# Shaping a nanobody against the Trp operon repressor

The target is the Trp operon repressor from Luteibacter, possibly one domain of it.

Target sequence: MKRRSLDPETPSDSAETSLCEALLGLSSVEEMRAFLHDLCTPAEIEVMVDRWRVVPHLLEGRSYREIHERTAVSITTIGRVARYLNQGNGGYMAAAARRNLGGDA

Starting nanobody, numbered sequentially along the chain: EVQLVESGGGLVKPGGSLRLSCAASGFTLSYYTMAWFRQAPGKEREFVSKIDPAGSIYYADSVKGRFTISRDNAKNSLYLQMNSLRAEDTAVYYCARTNISPNGLGYIWGQGTLVTVSS

Predicted complex (target, then binder):
Amino acid sequence: MKRRSLDPETPSDSAETSLCEALLGLSSVEEMRAFLHDLCTPAEIEVMVDRWRVVPHLLEGRSYREIHERTAVSITTIGRVARYLNQGNGGYMAAAARRNLGGDA
Amino acid sequence: EVQLVESGGGLVKPGGSLRLSCAASGFTLSYYTMAWFRQAPGKEREFVSKIDPAGSIYYADSVKGRFTISRDNAKNSLYLQMNSLRAEDTAVYYCARTNISPNGLGYIWGQGTLVTVSS
């Protein structure tokens, strides 16, 4: 928080909660896409899409190299996603479970 | 700090029953494929049963109809009900959770609980 000649509101956990509530309030893929494109730069969207799209591959047991070859997503990014799938905040797994990703075998 | 702690092993006569439990901590159990494996003396660890996040259940042929896997999401626990036990079921039983590695899927293991089936 910067305290300068302005007196801005201090960001808090409630600000992040407010963003999460805005996301939860959207009711279609089209509405969500519009919101994400307003909120994020094209580069930020690309990073988020790359992270998400490797999730099913990892849950299916594909190697990092195979995923890289299929998706062009960097090994570093694939490894980060795998770490959070194995032991993160649970967000990827919650979303994957709701979509029945990686339930084979 | 992912942990799996098995319990419920012991000595039982052939034809008897035991119920194994696995308490999971550090993750939400229902989001992962969970499994039971066993290792008899002098043998390789072998698959017994698994349940995936969608709730699909699989058994090794050697235990079908006698063993039942289940989970209790509220208690974050996995169970194995073992009925009609035989001497060949004697083993250390391990709870396992899938783990992602650079070369594919493996497992994170508990420490195991000993089941002995003896007359």

All structures and binding changes described here are computed predictions, not measurements.

## CDR1 and CDR3 against the target's helices

The first candidate, Y31F+L105Y, is predicted to be strongly detrimental to binding. In the starting nanobody, Tyr31 of CDR1 rests against target Met93, Ala94 and Ala97, while Leu105 of CDR3 covers target Gly61. The replacements remove a hydroxyl and enlarge the leucine to an aromatic ring, but the candidate cannot be placed reliably, so contacts offer no explanation. The starting sequence remains the working design.

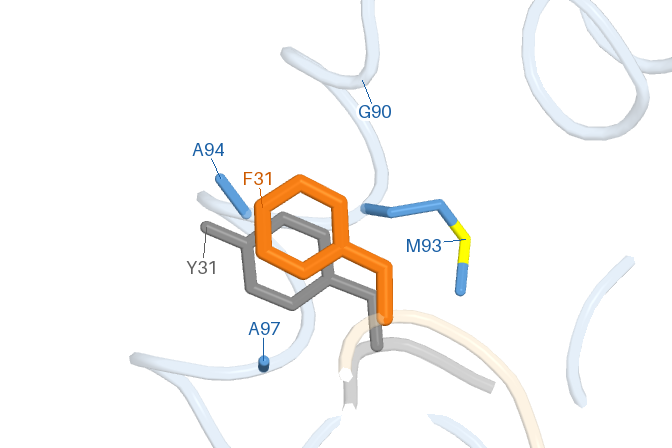
Y31F is shown with the old side chain in gray, the new one in orange, and target Gly90, Met93, Ala94 and Ala97 in blue. In every panel, a dashed line is a polar contact in that particular model; the discussion ignores those that don't recur across predictions.

T98R+I100Y improves predicted binding and becomes the working design. In CDR3, Thr98 has no stable partner, whereas Arg98 forms a salt bridge with target Asp104. Binder Tyr100 keeps the isoleucine's contacts with target Leu58 and Leu85 and its backbone hydrogen bond to Asn86, and adds packing against Leu59 and Asn86. Binder Arg97 also settles against that asparagine. Both charge pairing and the ring's wider coverage plausibly help.

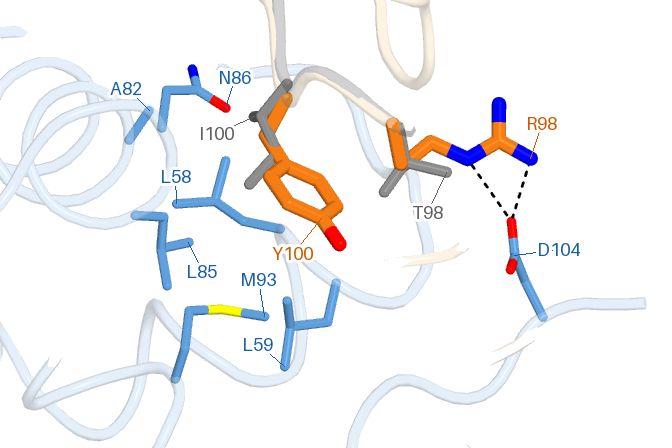
I100Y+T98R is shown with target Leu58, Leu59, Leu85, Asn86 and Asp104.

Against the working design, Y32F+Y58P+Y100Q+L105I likely loses heavily on predicted binding. Binder Phe32 still meets target Met93 and adds Asn86, but loses the tyrosine's hydrogen bond to the Leu85 backbone. Binder Gln100 puts a polar amide among leucines, trading target Leu59 for Ala82. Binder Ile105 keeps target Gly61 and adds Asp104. Pro58 in CDR2 has no stable target contact, though proline could strain the backbone. Any of these may contribute.

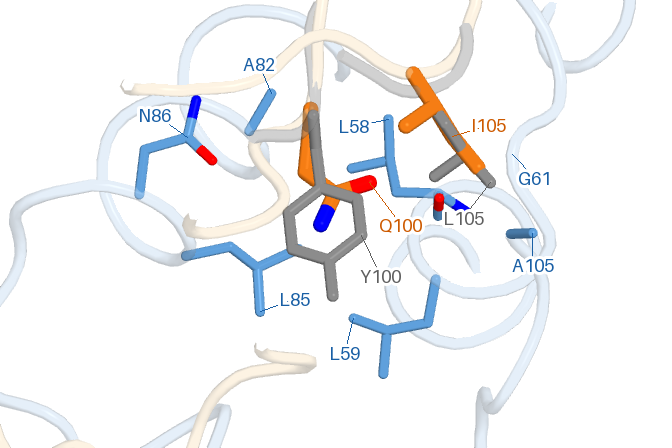
Y100Q+L105I is shown with target Leu58, Leu59, Gly61, Ala82, Leu85 and Asn86.

Y31M+Y58E+R98K+L105I is modelled as a much weaker binder than the working design. Binder Met31 gives up the tyrosine's helical patch for target Gly90, and binder Glu58 brings a negative charge near target Asp104, which probably repels it. Binder Lys98 stays positive, yet exchanges the salt bridge for a hydrogen bond to the target's Gly103 backbone: conserving charge need not conserve a contact. Binder Ile105 stays on target Gly61.

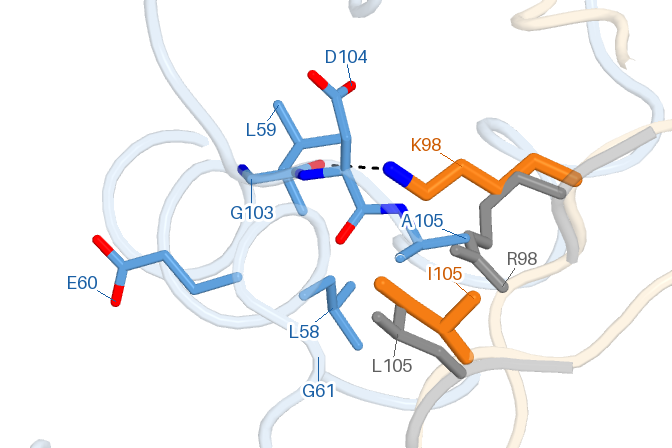
L105I+R98K is shown with target Leu58 through Gly61 and Gly103 through Ala105.

For binding to the target, R97Q+L105I is predicted to be highly detrimental. In the working design, CDR3's Arg97 lies against target Asn86 and hydrogen-bonds to its backbone. Shorter, uncharged glutamine may not do the same job. However, the candidate has no trustworthy pose, and the binder's change from Leu105, beside target Gly61, could also matter.

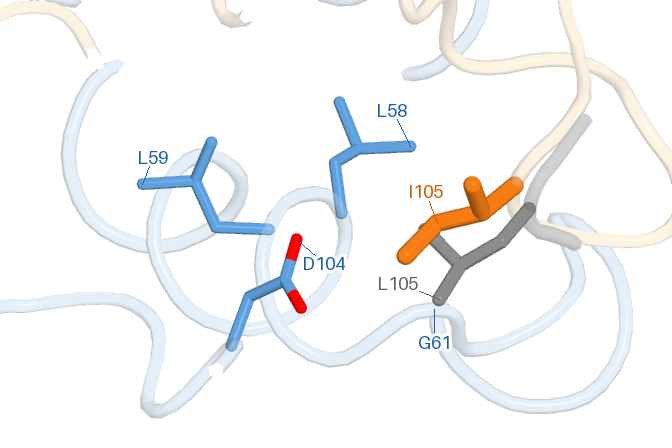
L105I is shown with target Leu58, Leu59, Gly61 and Asp104.

## The target's tail and the interface rim

D52R+R98N reduces computed binding. In CDR2, Asp52 only grazes target Asp104, and Arg52 merely brushes the neighbouring Gly103 and Ala105. Binder Asn98, meanwhile, loses the salt bridge and finds no lasting partner. A positive charge added elsewhere near the target's tail apparently does not substitute for the one removed.

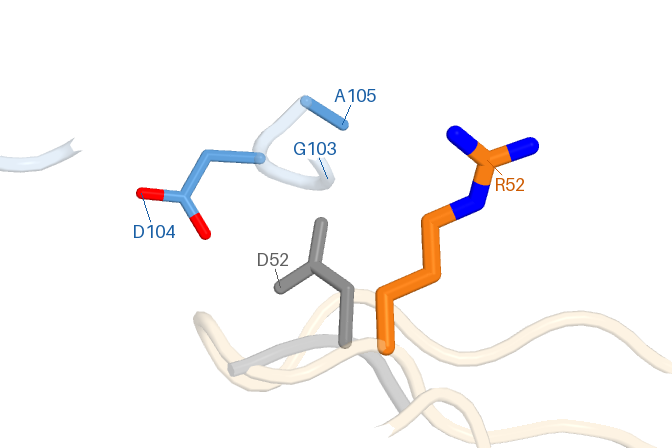
D52R is shown with target Gly103, Asp104 and Ala105.

S101E+G106S likely loses to the working design on modelled binding. CDR3 position 101 skims target Tyr64 as either serine or glutamate, and binder position 106 has no stable contact either way. Binder Lys50 and Asn99 even gain packing against target Asp104 and Asn86, respectively. The contacts do not explain this loss.

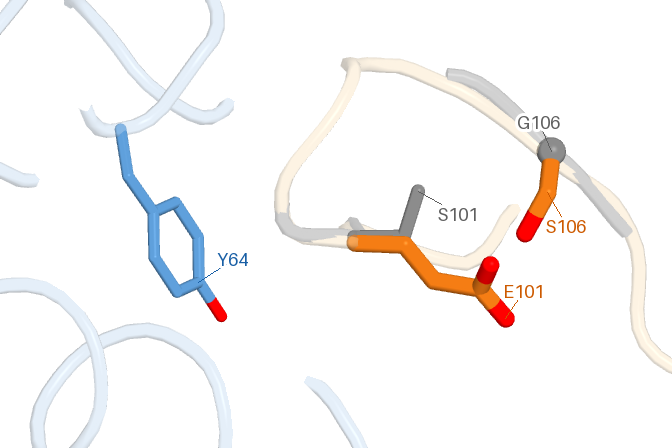
S101E+G106S is shown with target Tyr64.

## Around target Asn86, Tyr64 and Met93

Y32I+R97W+N99Y+N103T is expected to be a far weaker binder than the working design. Binder Ile32 loses the hydrogen bond to target Leu85 and the contact with Met93. Binder Trp97 and Tyr99 lean on target Asn86 without their predecessors' hydrogen bonds, while binder Thr103 remains marginal beside target Ser63. Binder Tyr31 also shifts from target Ala94 and Ala97 toward Gly90. Added bulk seems a poor exchange for these polar contacts taken together.

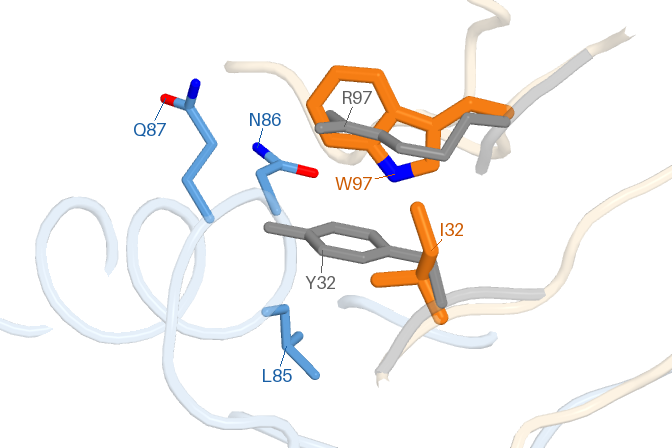
Y32I+R97W is shown with target Leu85, Asn86 and Gln87, with the old binder overlaid on the new pose.

Y32N+T33V+N99H+Y100H is predicted to be very detrimental to binding. Binder Asn32 loses the tyrosine's hold on target Leu85 and Met93, and its neighbour Val33 hardly reaches that methionine. Binder His99 touches target Asn86 but drops the hydrogen bond. Binder His100 keeps most of the tyrosine's contacts and bonds to the target's Leu58 backbone. That new bond apparently cannot offset the other changes.

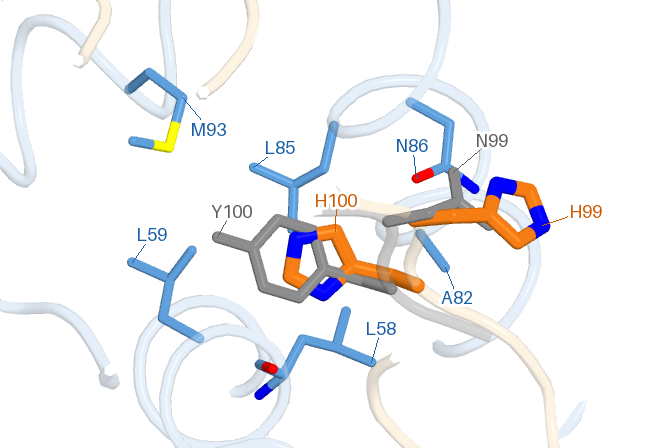
Y100H+N99H is shown with target Leu58, Leu59, Leu85 and Asn86.

R98Y+P102S lowers predicted binding. Like the proline, CDR3's Ser102 sits against target Tyr64 and shares a backbone hydrogen bond with it, a bond that needs no particular side chain. Binder Tyr98 still reaches target Asp104, but with a hydrogen bond in place of the salt bridge. Lost charge pairing is a plausible cause, although removing proline may also loosen the loop.

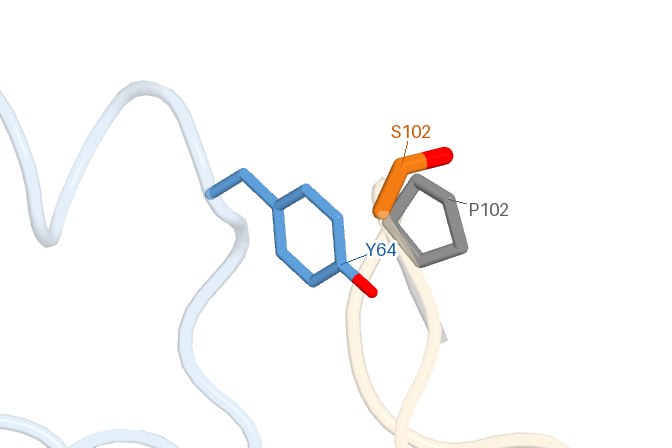
P102S is shown with target Tyr64.

Y32H+T33Y+D52S+N99Q likely wins on computed binding, and all four replacements enter the working design. Binder His32 hydrogen-bonds to the backbone of target Asn86 instead of Leu85, and binder Tyr33 takes over the contact with target Met93. Binder Ser52 removes an acid near target Asp104, while binder Gln99 exchanges a hydrogen bond to target Asn86 for packing.

CDR1 also resettles: Gly26 bonds through its backbone to target Gln87, and binder Tyr31 leaves the helix to bond with the backbone of target Asn89. The replacements may cooperate, with one ring covering the methionine as another leaves it, but none is tested alone.

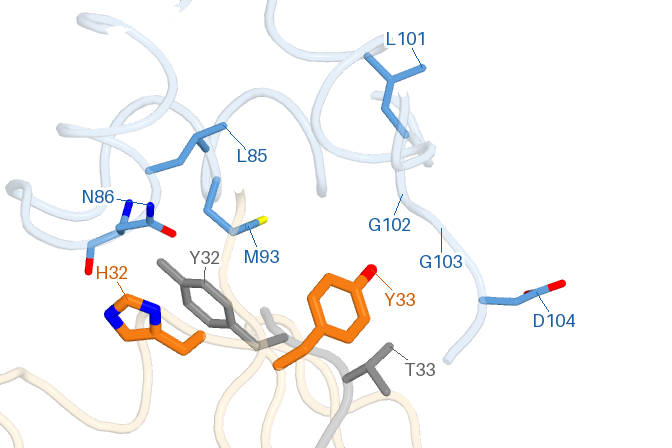
Y32H+T33Y is shown with target Leu85, Asn86, Met93 and Leu101 through Asp104.

P53N+R98S+S101G+G104T is modelled as a much weaker binder than the new working design. Beforehand, CDR2's Pro53 rests on target Met93, and binder Arg98 now bonds to the target's Gly103 backbone. Binder Ser101 and Gly104 only skirt the target between Gly61 and Tyr64. Changing proline and glycines could reshape both loops, but without a dependable pose the cause stays open.

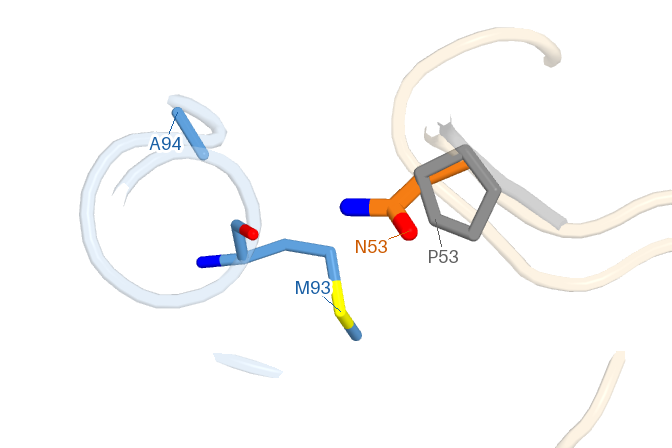
P53N is shown with target Met93 and Ala94, with the candidate overlaid on the earlier design's pose.

## The target's loops at Gly61 and Gln87 to Gly90

For binding, K50P+L105D is predicted to be severely detrimental. Pro50 in CDR2 loses the lysine's hydrogen bond to the target's Gly103 backbone. Binder Asp105 scarcely reaches target Gly61, where a carboxylate may be costly to bury. Hydrogen bonds from binder Tyr31 to target Asn89 and from binder Arg97 to target Gln87 also vanish, suggesting a wider disturbance.

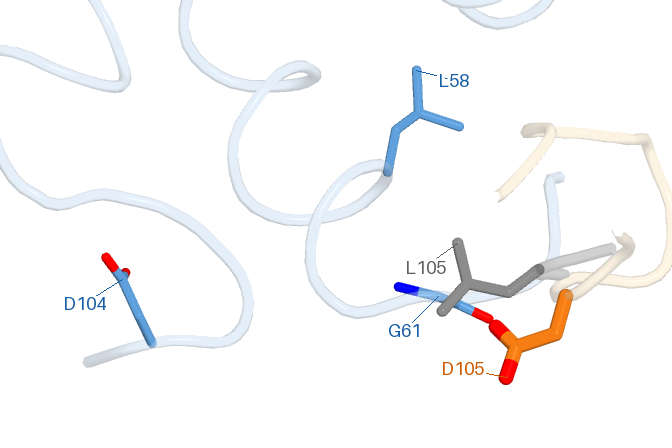
L105D is shown with target Leu58, Gly61 and Asp104.

Y31W+A54S does essentially nothing to predicted binding and is not kept. Binder Trp31 spreads over target Gly88, Asn89 and Gly90 but lacks the tyrosine's hydrogen bond, so the gain and loss may cancel. CDR2 position 54 only brushes target Ala97 with either side chain.

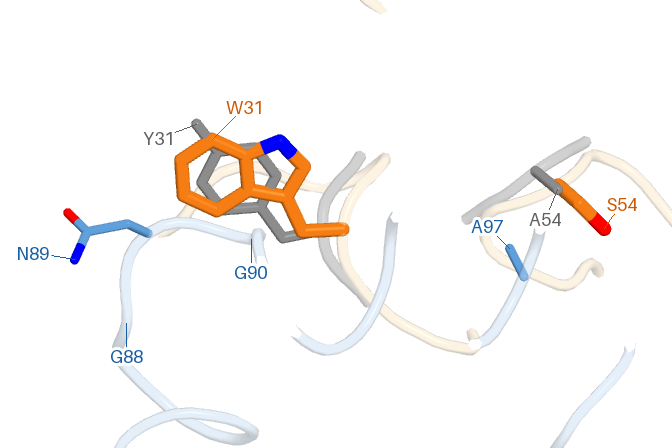
Y31W+A54S is shown with target Gly88, Asn89, Gly90 and Ala97.

Y31W+L105A likely wins on modelled binding and becomes the working design. Binder Trp31 again lies over target Asn89 and Gly90 without the hydrogen bond. Binder Ala105 keeps its contact with target Gly61 and adds a backbone-to-backbone hydrogen bond, while binder Arg98 gains contact with the target's own Ala105. Since Y31W ties when paired with A54S, L105A is the likelier source of improvement, perhaps because a small side chain lets the backbones approach.

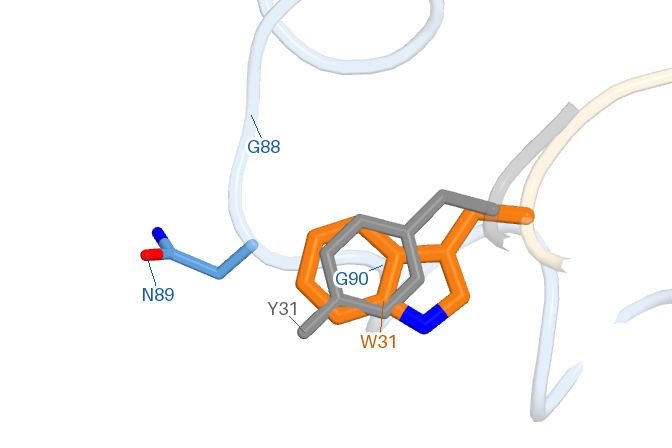
Y31W is shown with target Gly88, Asn89 and Gly90.

R97T+S101I is expected to bind far more weakly than the working design. Binder Arg97 hydrogen-bonds to target Gln87 and the Asn86 backbone, whereas the short threonine holds neither. Binder position 101 remains peripheral beside target Tyr64. Binder Val2 and His32 pick up contacts with the abandoned target residues, but binder Ala105 loses its packing against target Gly61. The missing arginine is the most plausible cause.

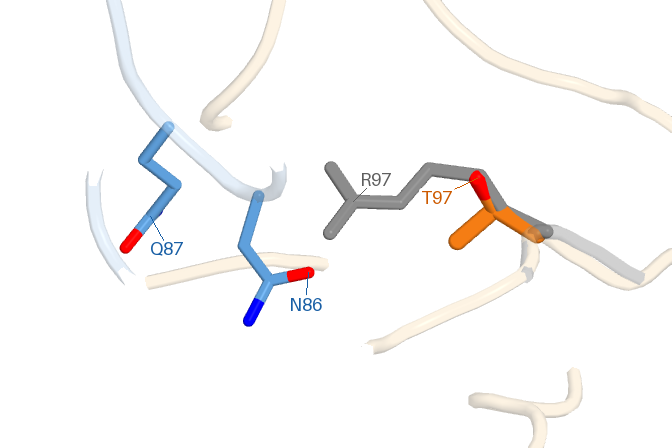
R97T is shown with target Asn86 and Gln87.

## What this target wants at the interface

The best design carries Y31W+Y32H+T33Y+D52S+T98R+N99Q+I100Y+L105A. Its predicted binding is far better than the starting nanobody's, and its interface is modelled with confidence.

Final sequence: EVQLVESGGGLVKPGGSLRLSCAASGFTLSWHYMAWFRQAPGKEREFVSKISPAGSIYYADSVKGRFTISRDNAKNSLYLQMNSLRAEDTAVYYCARRQYSPNGAGYIWGQGTLVTVSS

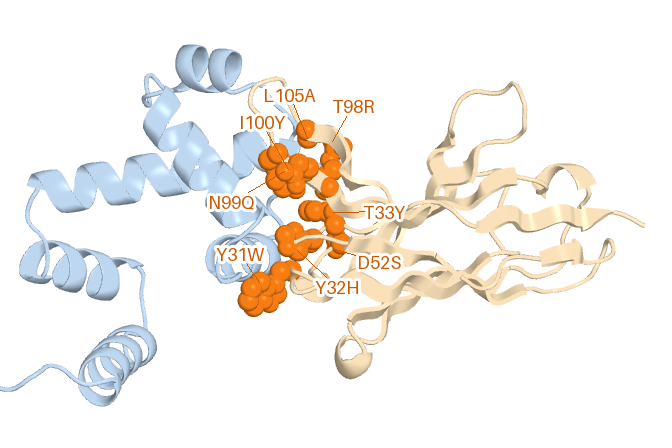
The whole final complex shows the target in pale blue, the binder in pale orange, and side chains that differ from the start as orange spheres.

The predictions favor a binder that surrounds target Asn86, here with His32, Arg97, Gln99 and Tyr100. Binder position 97 suits a long hydrogen-bond donor, and position 100 an aromatic ring spanning target Leu58, Leu59 and Leu85. Nearby, binder Tyr33 and Pro53 offer nonpolar surfaces to target Met93, and a large aromatic at binder position 31 covers target Asn89 and Gly90.

Farther out, they favor backbone pairing, between binder Pro102 and target Tyr64 and between the small binder Ala105 and target Gly61. The target's tail suits basic partners: in the final model, binder Lys50 holds the salt bridge to target Asp104 while binder Arg98 rests against target Ala105.

The predictions disfavor candidates that replace binder Arg97 or Arg98, put acids near target Asp104 or Gly61, or introduce proline at binder positions 50 or 58. Because every candidate combines replacements, these preferences are firmer for the combinations than for any single residue.